# A nanobody against a BspA family leucine-rich repeat protein

A leucine sits in a loop of the target, with an aspartate and a glutamate just along the chain and a short acidic helix nearby. This greasy spot among charges marks our site on a BspA family leucine-rich repeat surface protein from a Clostridiales bacterium. Every structure and outcome here is a computed prediction, and none comes from an experiment.

Target, possibly one domain of the protein: MTEIPSNLFKYNTEVESFLSIFNSCESLKNIPRNLINNNSKIKDVRSMFYKCKELETIPIEIINKVMNGLIDYECMFYGCTKADNYNNLAEEFKKPY

Starting nanobody: QVQLQESGGGLVQPGGSLRLSCAASGFTFPINKMGWFRQAPGKEREFVAASNLRYGSINYADSVKGRFTISTDNAKNTVYLQMNSLNSGDTAVYYCAAKVPRPSGGYGYSYDIYWGQGTQVTVSS

Computed backbone of the complex, before any changes:
């Protein structure tokens, strides 16, 4: 998978977990900034983009949504070392599983 | 039955301080996270601060960083919010929230979010 459609989760309004759903999507270069905008019931995104090694940036909108609430986000971006803002992420995002 | 009870709200002048408390009771499983949210009139409820009781990490909304401090007393299952340098933008009802695991049917865990009734904070000259 090289791209995620921005409307992929538009109608998944009741989803509570995106645990590991893009784990090791190693060709994925970008994440839409609005990917989870309609998903107000999320409680867990742990490892969601674990080892997405080709990501070029991590949208601040997604970082802020998951940090500014009660969502579990540990390991969410572990191994996304190509991303230009990887080093600035909170350590919980960068833990191995 | 899980219950959350906020206290410590009130009227304060700009630049003043308040300390909010939230005591949790009636839970069967250890609380995963506790936090504070607020809702001003005519606005959506917004995140203020949260503490991960399992890992010890703390997050703040940008609008309160450096002014508010969340802390916990695990022996009392209580979370606190120390609010300093208050301004009119901090006027809101403040809600405590707790994320509590429950066993799901079959395997794994699901989580429930419990909310207190809220405590009013009013900052006026």
């Amino acid at each position: 998978m090289t791209e995620i459609p921005s409307n992929l989760f538009k109608y998944n309004t009741e989803v509570e977990s995106f645990l590991s759903i893009f784990n090791s999507c190693e060709s994925l270069k970008n994440i839409p900034r609005n990917l989870i905008n309609n998903n107000s019931k999320i409680k867990d995104v742990r490892s969601m983009f674990y080892k997405c090694k080709e990501l070029e940036t991590i949208p601040i909108e997604i970082i802020n949504k998951v940090m500014n609430g009660l969502i579990d986000y540990e390991c969410m971006f572990y191994g996304c070392t190509k991303a230009d803002n990887y080093n600035n992420l909170a350590e919980e995002f960068k833990k191995p599983y | 039955q899980v219950q959350l009870q906020e206290s410590g709200g009130g009227l304060v002048q700009p630049g003043g301080s308040l300390r909010l408390s939230c005591a949790a009771s009636g839970f069967t499983f250890p609380i995963n996270k506790m936090g504070w949210f607020r809702q001003a009139p005519g606005k959506e409820r917004e995140f203020v601060a949260a503490s991960n009781l399992r890992y010890g990490s703390i997050n703040y909304a940008d609008s309160v960083k450096g002014r508010f401090t969340i802390s916990t007393d695990n022996a009392k299952n209580t979370v606190y919010l120390q609010m300093n340098s208050l301004n009119s933008g901090d006027t809101a009802v403040y809600y405590c929230a707790a994320k509590v695991p429950r066993p799901s049917g079959g395997y794994g865990y699901s989580y429930d979010i419990y909310w207190g009734q809220g405590t009013q904070v009013t900052v006026s000259s």

Numbering runs sequentially along each chain, without an antibody scheme. Each step makes substitutions in the best design so far and is compared with it.

## CDR1 and CDR2 at the acidic patch

The first step is Y55F/S57K. The binder's Tyr55 lies against target Glu74, and Ser57 hydrogen-bonds to target Glu92. The modelled interaction gets much weaker, with no reliable placement of the nanobody. A nearby acid evidently does not guarantee that lysine will help.

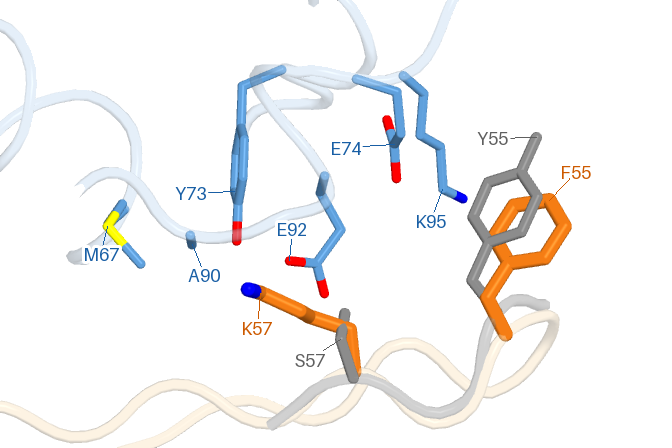
Y55F/S57K overlaid on the earlier pose near Glu74 and Glu92, with old side chains gray, new ones orange and target residues blue. Dashes in these pictures mark polar contacts in a single prediction; the text counts only contacts that most of the models share.

Next comes N32E/K33F/Y55S/S110E. The binder's Lys33 rests on target Leu70, bonds to the Ile71 backbone and pairs with Asp72. Asn32 grazes target Asp72, Tyr55 meets Glu74, and Ser110 has no steady partner. These changes are predicted to impair binding severely, leaving no dependable pose. Removing a cation and adding acids probably suits this acidic surface poorly.

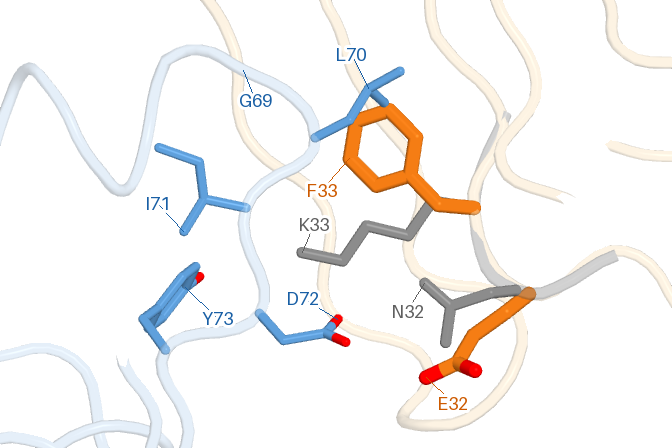
K33F/N32E overlaid on the earlier pose near target Leu70 and Asp72.

N32S/K33R/Y107G/D112Y changes the same CDR1 pair, plus the unengaged Tyr107 and Asp112, which brushes target Lys43. The modelled interaction weakens. Ser32 reaches target Tyr97, while Arg33 keeps Leu70 and bonds to the Met67, Gly69 and Ile71 backbones. The lost Asp72 salt bridge may explain the decline.

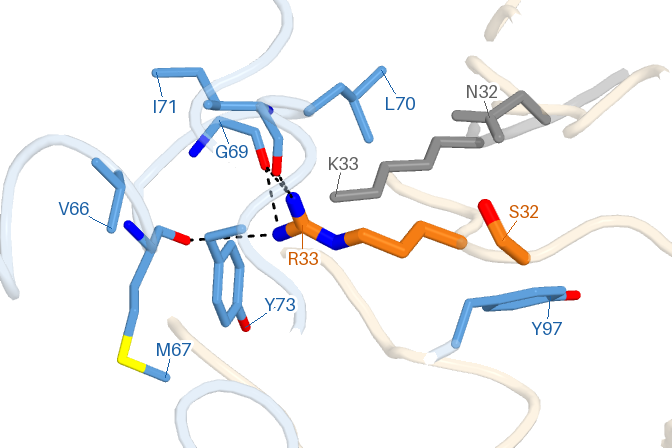
K33R/N32S near target Met67, Gly69, Ile71 and Tyr97.

N32H/K33P again replaces the two CDR1 residues facing target Asp72. Predicted binding suffers badly, and no clear pose emerges. Proline offers neither lysine's charge nor its reach, a plausible cause.

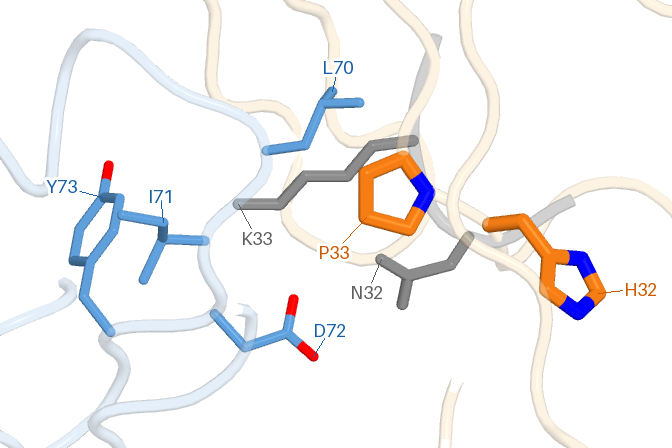
K33P/N32H near target Leu70 and Asp72.

In S57R/I113Y, the serine being replaced bonds to target Glu92, and the isoleucine nestles against target Lys43 and Leu70. The result is a far weaker modelled interaction, without a settled pose. Either larger side chain could crowd the interface.

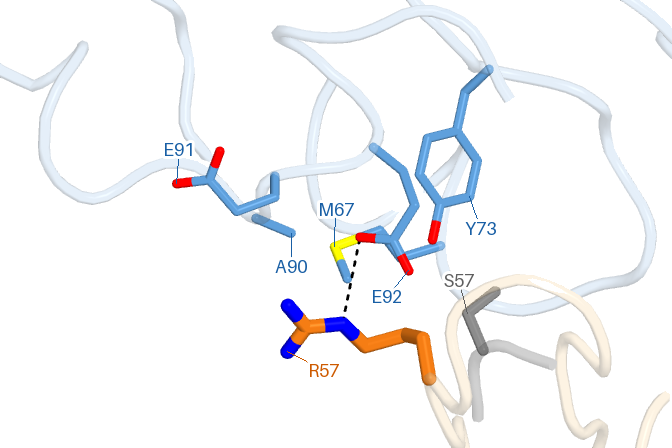
S57R near target Glu91 and Glu92.

N32T/Y55T puts threonines where the binder skims target Asp72 and leans on Glu74. This is predicted to improve binding, and both are kept. Thr32 has no steady partner, but Thr55 hydrogen-bonds to target Glu92, which may account for the gain.

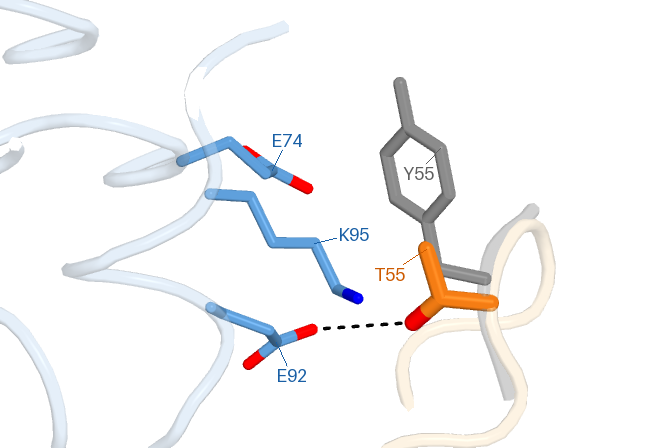
Y55T near target Glu74, Glu92 and Lys95.

## The three CDRs around Leu70 and Asp72

K33R/S57Y/K99H/S110K replaces both binder lysines that touch target Leu70 and pair with Asp72; Lys99 also bonds to the Lys43 and Leu70 backbones. Ser57 holds target Glu92, and Ser110 now skims Glu16. The modelled interaction gets stronger, and all four carry forward.

Arg33 lies along target Leu70, Ile71 and Tyr73, keeps the backbone bond, and forms salt bridges with Asp72, Glu74 and Glu92. Tyr57 covers target Glu91 and Glu92, His99 stays against Lys43 and Leu70, and Lys110 pairs with Glu16. Arginine's broad charged tip plausibly suits clustered acids, although it formed no such network earlier and the credit here is shared.

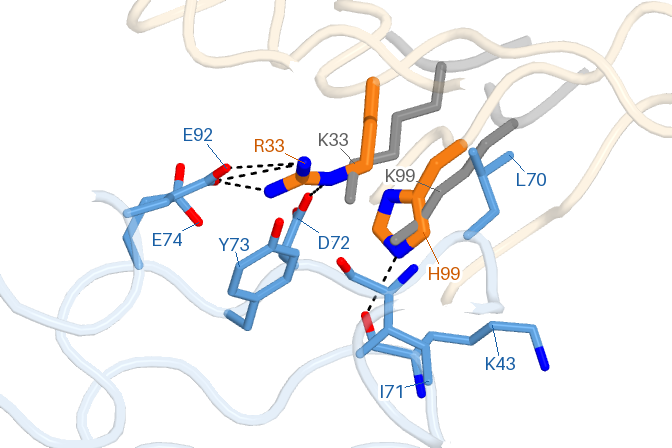
K33R/K99H near target Lys43, Leu70, Asp72, Glu74 and Glu92.

R33E/R54Y targets that arginine and the binder's Arg54, which pairs with target Asp72 and Glu74 while sitting near the like-charged Arg46. A steep loss of binding is predicted, with no credible pose. Two cations vanish and an acid faces acids, so repulsion is likely.

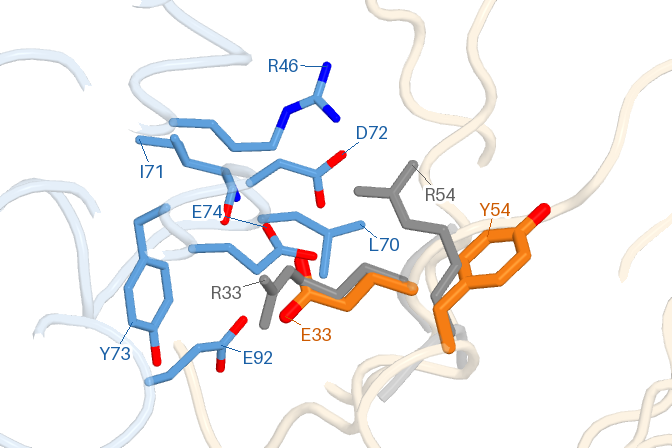
R33E/R54Y overlaid on the earlier pose near target Arg46, Asp72 and Glu74.

Then comes N52R/R54H/Y57E/I113T. The binder's Asn52 bonds to target Glu74 and Glu92, Arg54 bridges Asp72 and Glu74, Tyr57 covers the helix glutamates, and Ile113 meets Lys43 and Leu70. The modelled interaction weakens drastically and the placement becomes uncertain. Glu57 beside two target glutamates is one suspect among several.

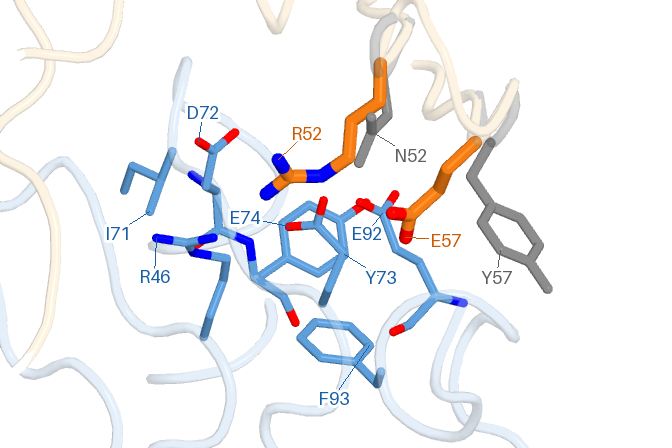
Y57E/N52R overlaid on the earlier pose near target Glu74 and Glu92.

T32S/T55Y alters Thr32, now bonded to target Asp72, and Thr55, now resting on target Tyr97. Predicted binding improves, so both stay. Ser32 preserves its bond, Tyr55 spans target Glu74 and Lys95, and binder His99 gains a bond to Asp72. Since tyrosine was earlier traded away with a gain, its value probably depends on its neighbours.

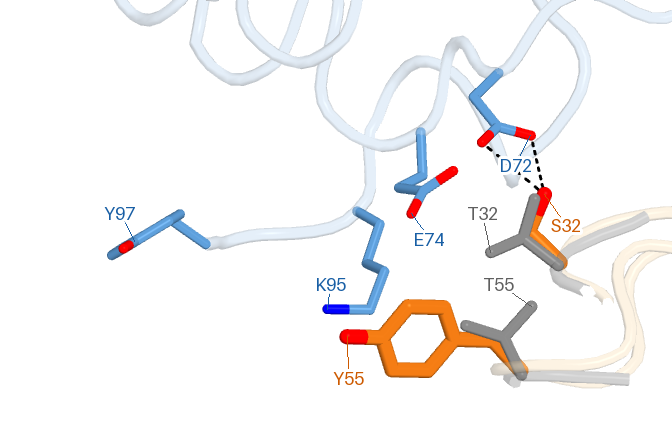
T55Y/T32S near target Asp72, Glu74, Lys95 and Tyr97.

R33F/Y55S/Y57T/H99K touches the Arg33 network, both CDR2 tyrosines, which now reach target Lys95, and His99, which meets target Lys43, Leu70 and Asp72. The modelled interaction is much weaker, with no trustworthy pose. Losing three salt bridges and two broad rings is a likely explanation.

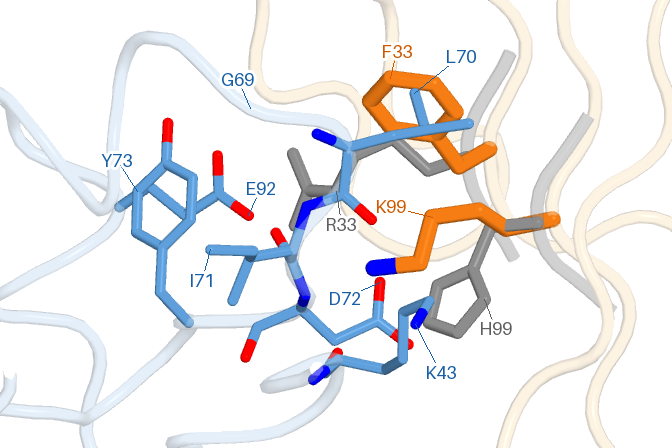
R33F/H99K overlaid on the earlier pose near target Lys43, Leu70 and Asp72.

## CDR3 and the rim of the interface

S104I/Y107G changes two CDR3 residues with no steady target partner. The pair is predicted to improve binding and is retained. Neither new residue engages the target, and binder His99 loses its contact with Leu70, so the contacts do not explain the gain.

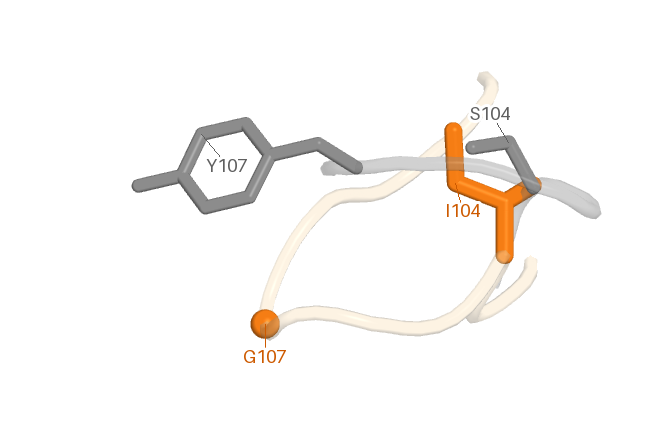
S104I/Y107G, with no target residue close enough to draw.

Y57R/I113K puts cations in place of the ring on target Glu91, Glu92 and Lys95 and the isoleucine on Lys43 and Leu70. Modelled binding falls sharply, and no firm pose remains. Each new charge would lie near a target lysine, which may repel it.

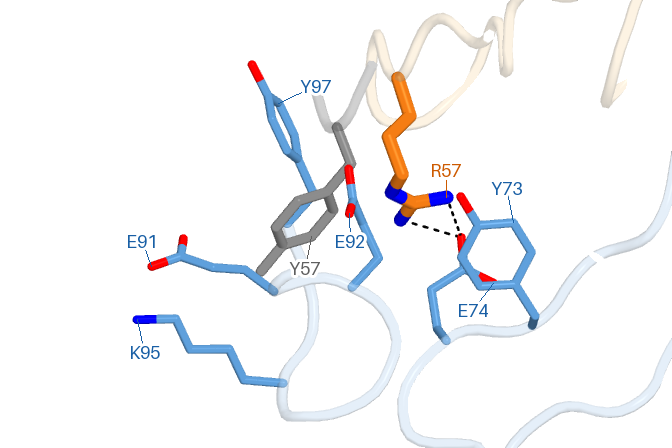
Y57R near target Glu91, Glu92 and Lys95.

## The acidic cluster and its flanks

R33L/Y109V replaces the arginine bridging three target acids and a tyrosine that grazes target Arg46. The modelled interaction becomes far weaker. Leu33 touches only target Leu70, Val109 has no steady partner, and binder Ser32 and Asn52 each lose a hydrogen bond. Hydrophobic contact alone seems insufficient at position 33.

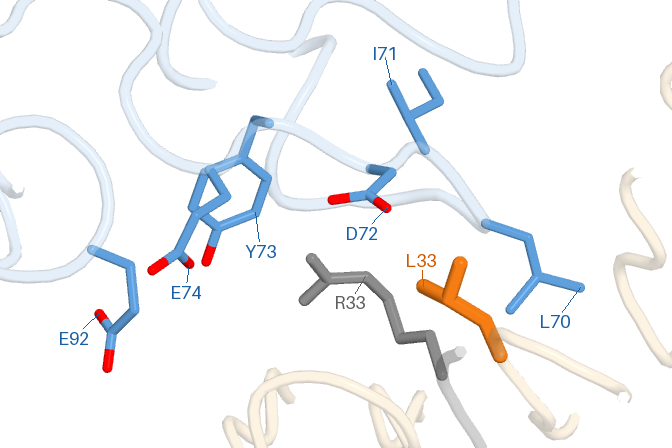
R33L near target Leu70, Asp72, Glu74 and Glu92.

In Y57S/H99K/P101A/G108Y, Tyr57 starts on the target's helix and Lys95, His99 on Lys43 and Asp72, and Pro101 just within reach of Asp72; Gly108 is unengaged. The set is predicted to impair binding. Ser57 bonds to target Glu74, Lys99 pairs with Asp72, and the other two have no steady partner. Binder Arg33 and Asn52 both lose their bonds to Glu92, perhaps outweighing those gains.

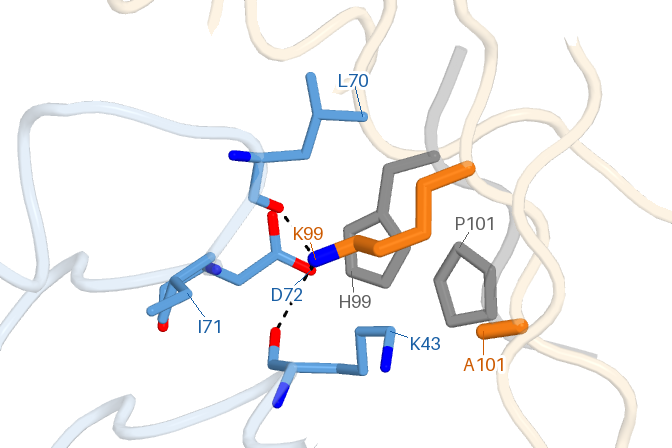
H99K/P101A near target Lys43, Leu70 and Asp72.

S32I/R33S exchanges the serine bonded to target Asp72 and the arginine among the acids. A large drop in binding is predicted. Ile32 only brushes target Asp72, Ser33 hardly reaches Leu70, and binder Asn52 loses both glutamate bonds, suggesting that the polar network depends on CDR1.

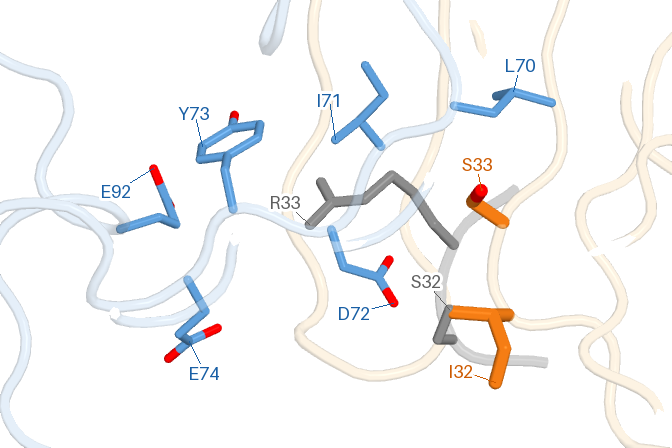
R33S/S32I near target Leu70, Asp72 and Glu74.

S32H/N59W introduces rings where Ser32 bonds to target Asp72 and Asn59 touches Met67 and bonds to its backbone. The modelled interaction gets much weaker, and no convincing pose appears. One or both sites may lack room.

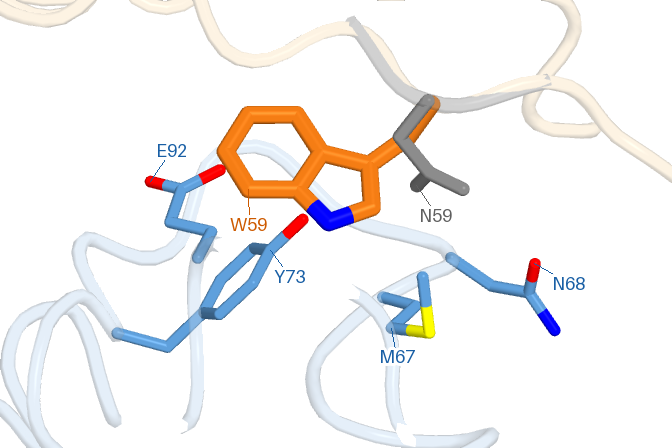
N59W overlaid on the earlier pose near target Met67 and Tyr73.

Y55N/A98I/P101G/Y111S involves Tyr55 on target Glu74 and Lys95, Ala98 and Pro101 skimming Leu70 and Asp72, and Tyr111, which lies across target Glu16, Ser17, Lys43 and Asp44 and bonds to Asp44. Predicted binding is impaired. Asn55 and Ile98 make only glancing contact, Gly101 nothing steady, and Ser111 just a backbone bond to target Lys43. Losing two broad rings probably matters most.

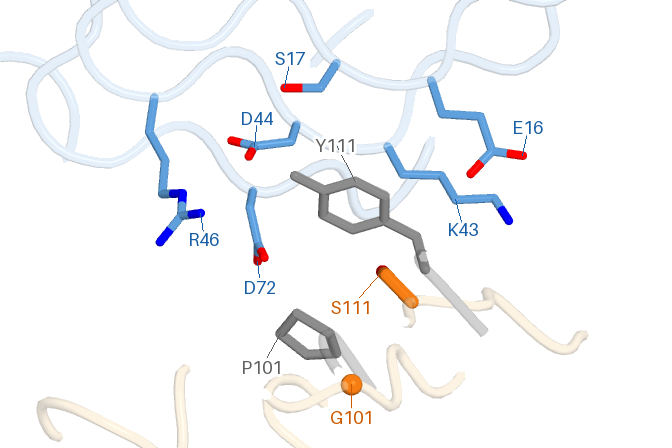
Y111S/P101G near target Glu16, Lys43, Asp44 and Asp72.

R33F/Y57T replaces the arginine in the acidic cluster and the tyrosine over the target's helix. The modelled interaction weakens greatly, leaving the placement unresolved. Phenylalanine cannot form salt bridges, and threonine would cover less surface.

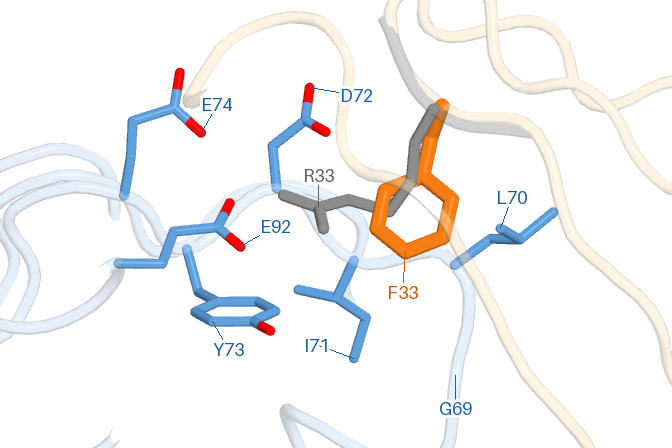
R33F overlaid on the earlier pose near target Asp72, Glu74 and Glu92.

## What this target wants

The best design overall carries N32S/K33R/S57Y/K99H/S104I/Y107G/S110K. It has a confidently modelled interface and is predicted to bind far better than the start.

Final nanobody: QVQLQESGGGLVQPGGSLRLSCAASGFTFPISRMGWFRQAPGKEREFVAASNLRYGYINYADSVKGRFTISTDNAKNTVYLQMNSLNSGDTAVYYCAAHVPRPIGGGGYKYDIYWGQGTQVTVSS

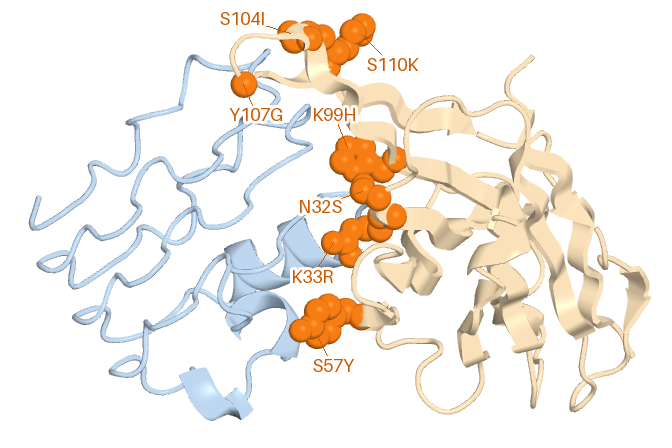
The final complex, with the target pale blue, the binder pale orange and changed side chains as orange spheres.

The predictions favor a long cation at binder position 33, here an arginine that lies along target Leu70 and reaches Asp72, Glu74 and Glu92. Binder Ser32, Asn52, Arg54 and His99 add polar bonds to those acids. Around them, binder Phe37, Ala97 and Ile113 cover target Leu70, Phe47 meets Asn68 and Gly69, and Asn59 holds Met67. Tyrosines at binder positions 55, 57 and 111 spread over the charged rim.

The predictions disfavor neutral or acidic residues at binder position 33, cations at 57, bulky residues at 32 and replacement of Ile113. Because substitutions always came in groups, these are patterns across designs, and no single residue's effect is isolated.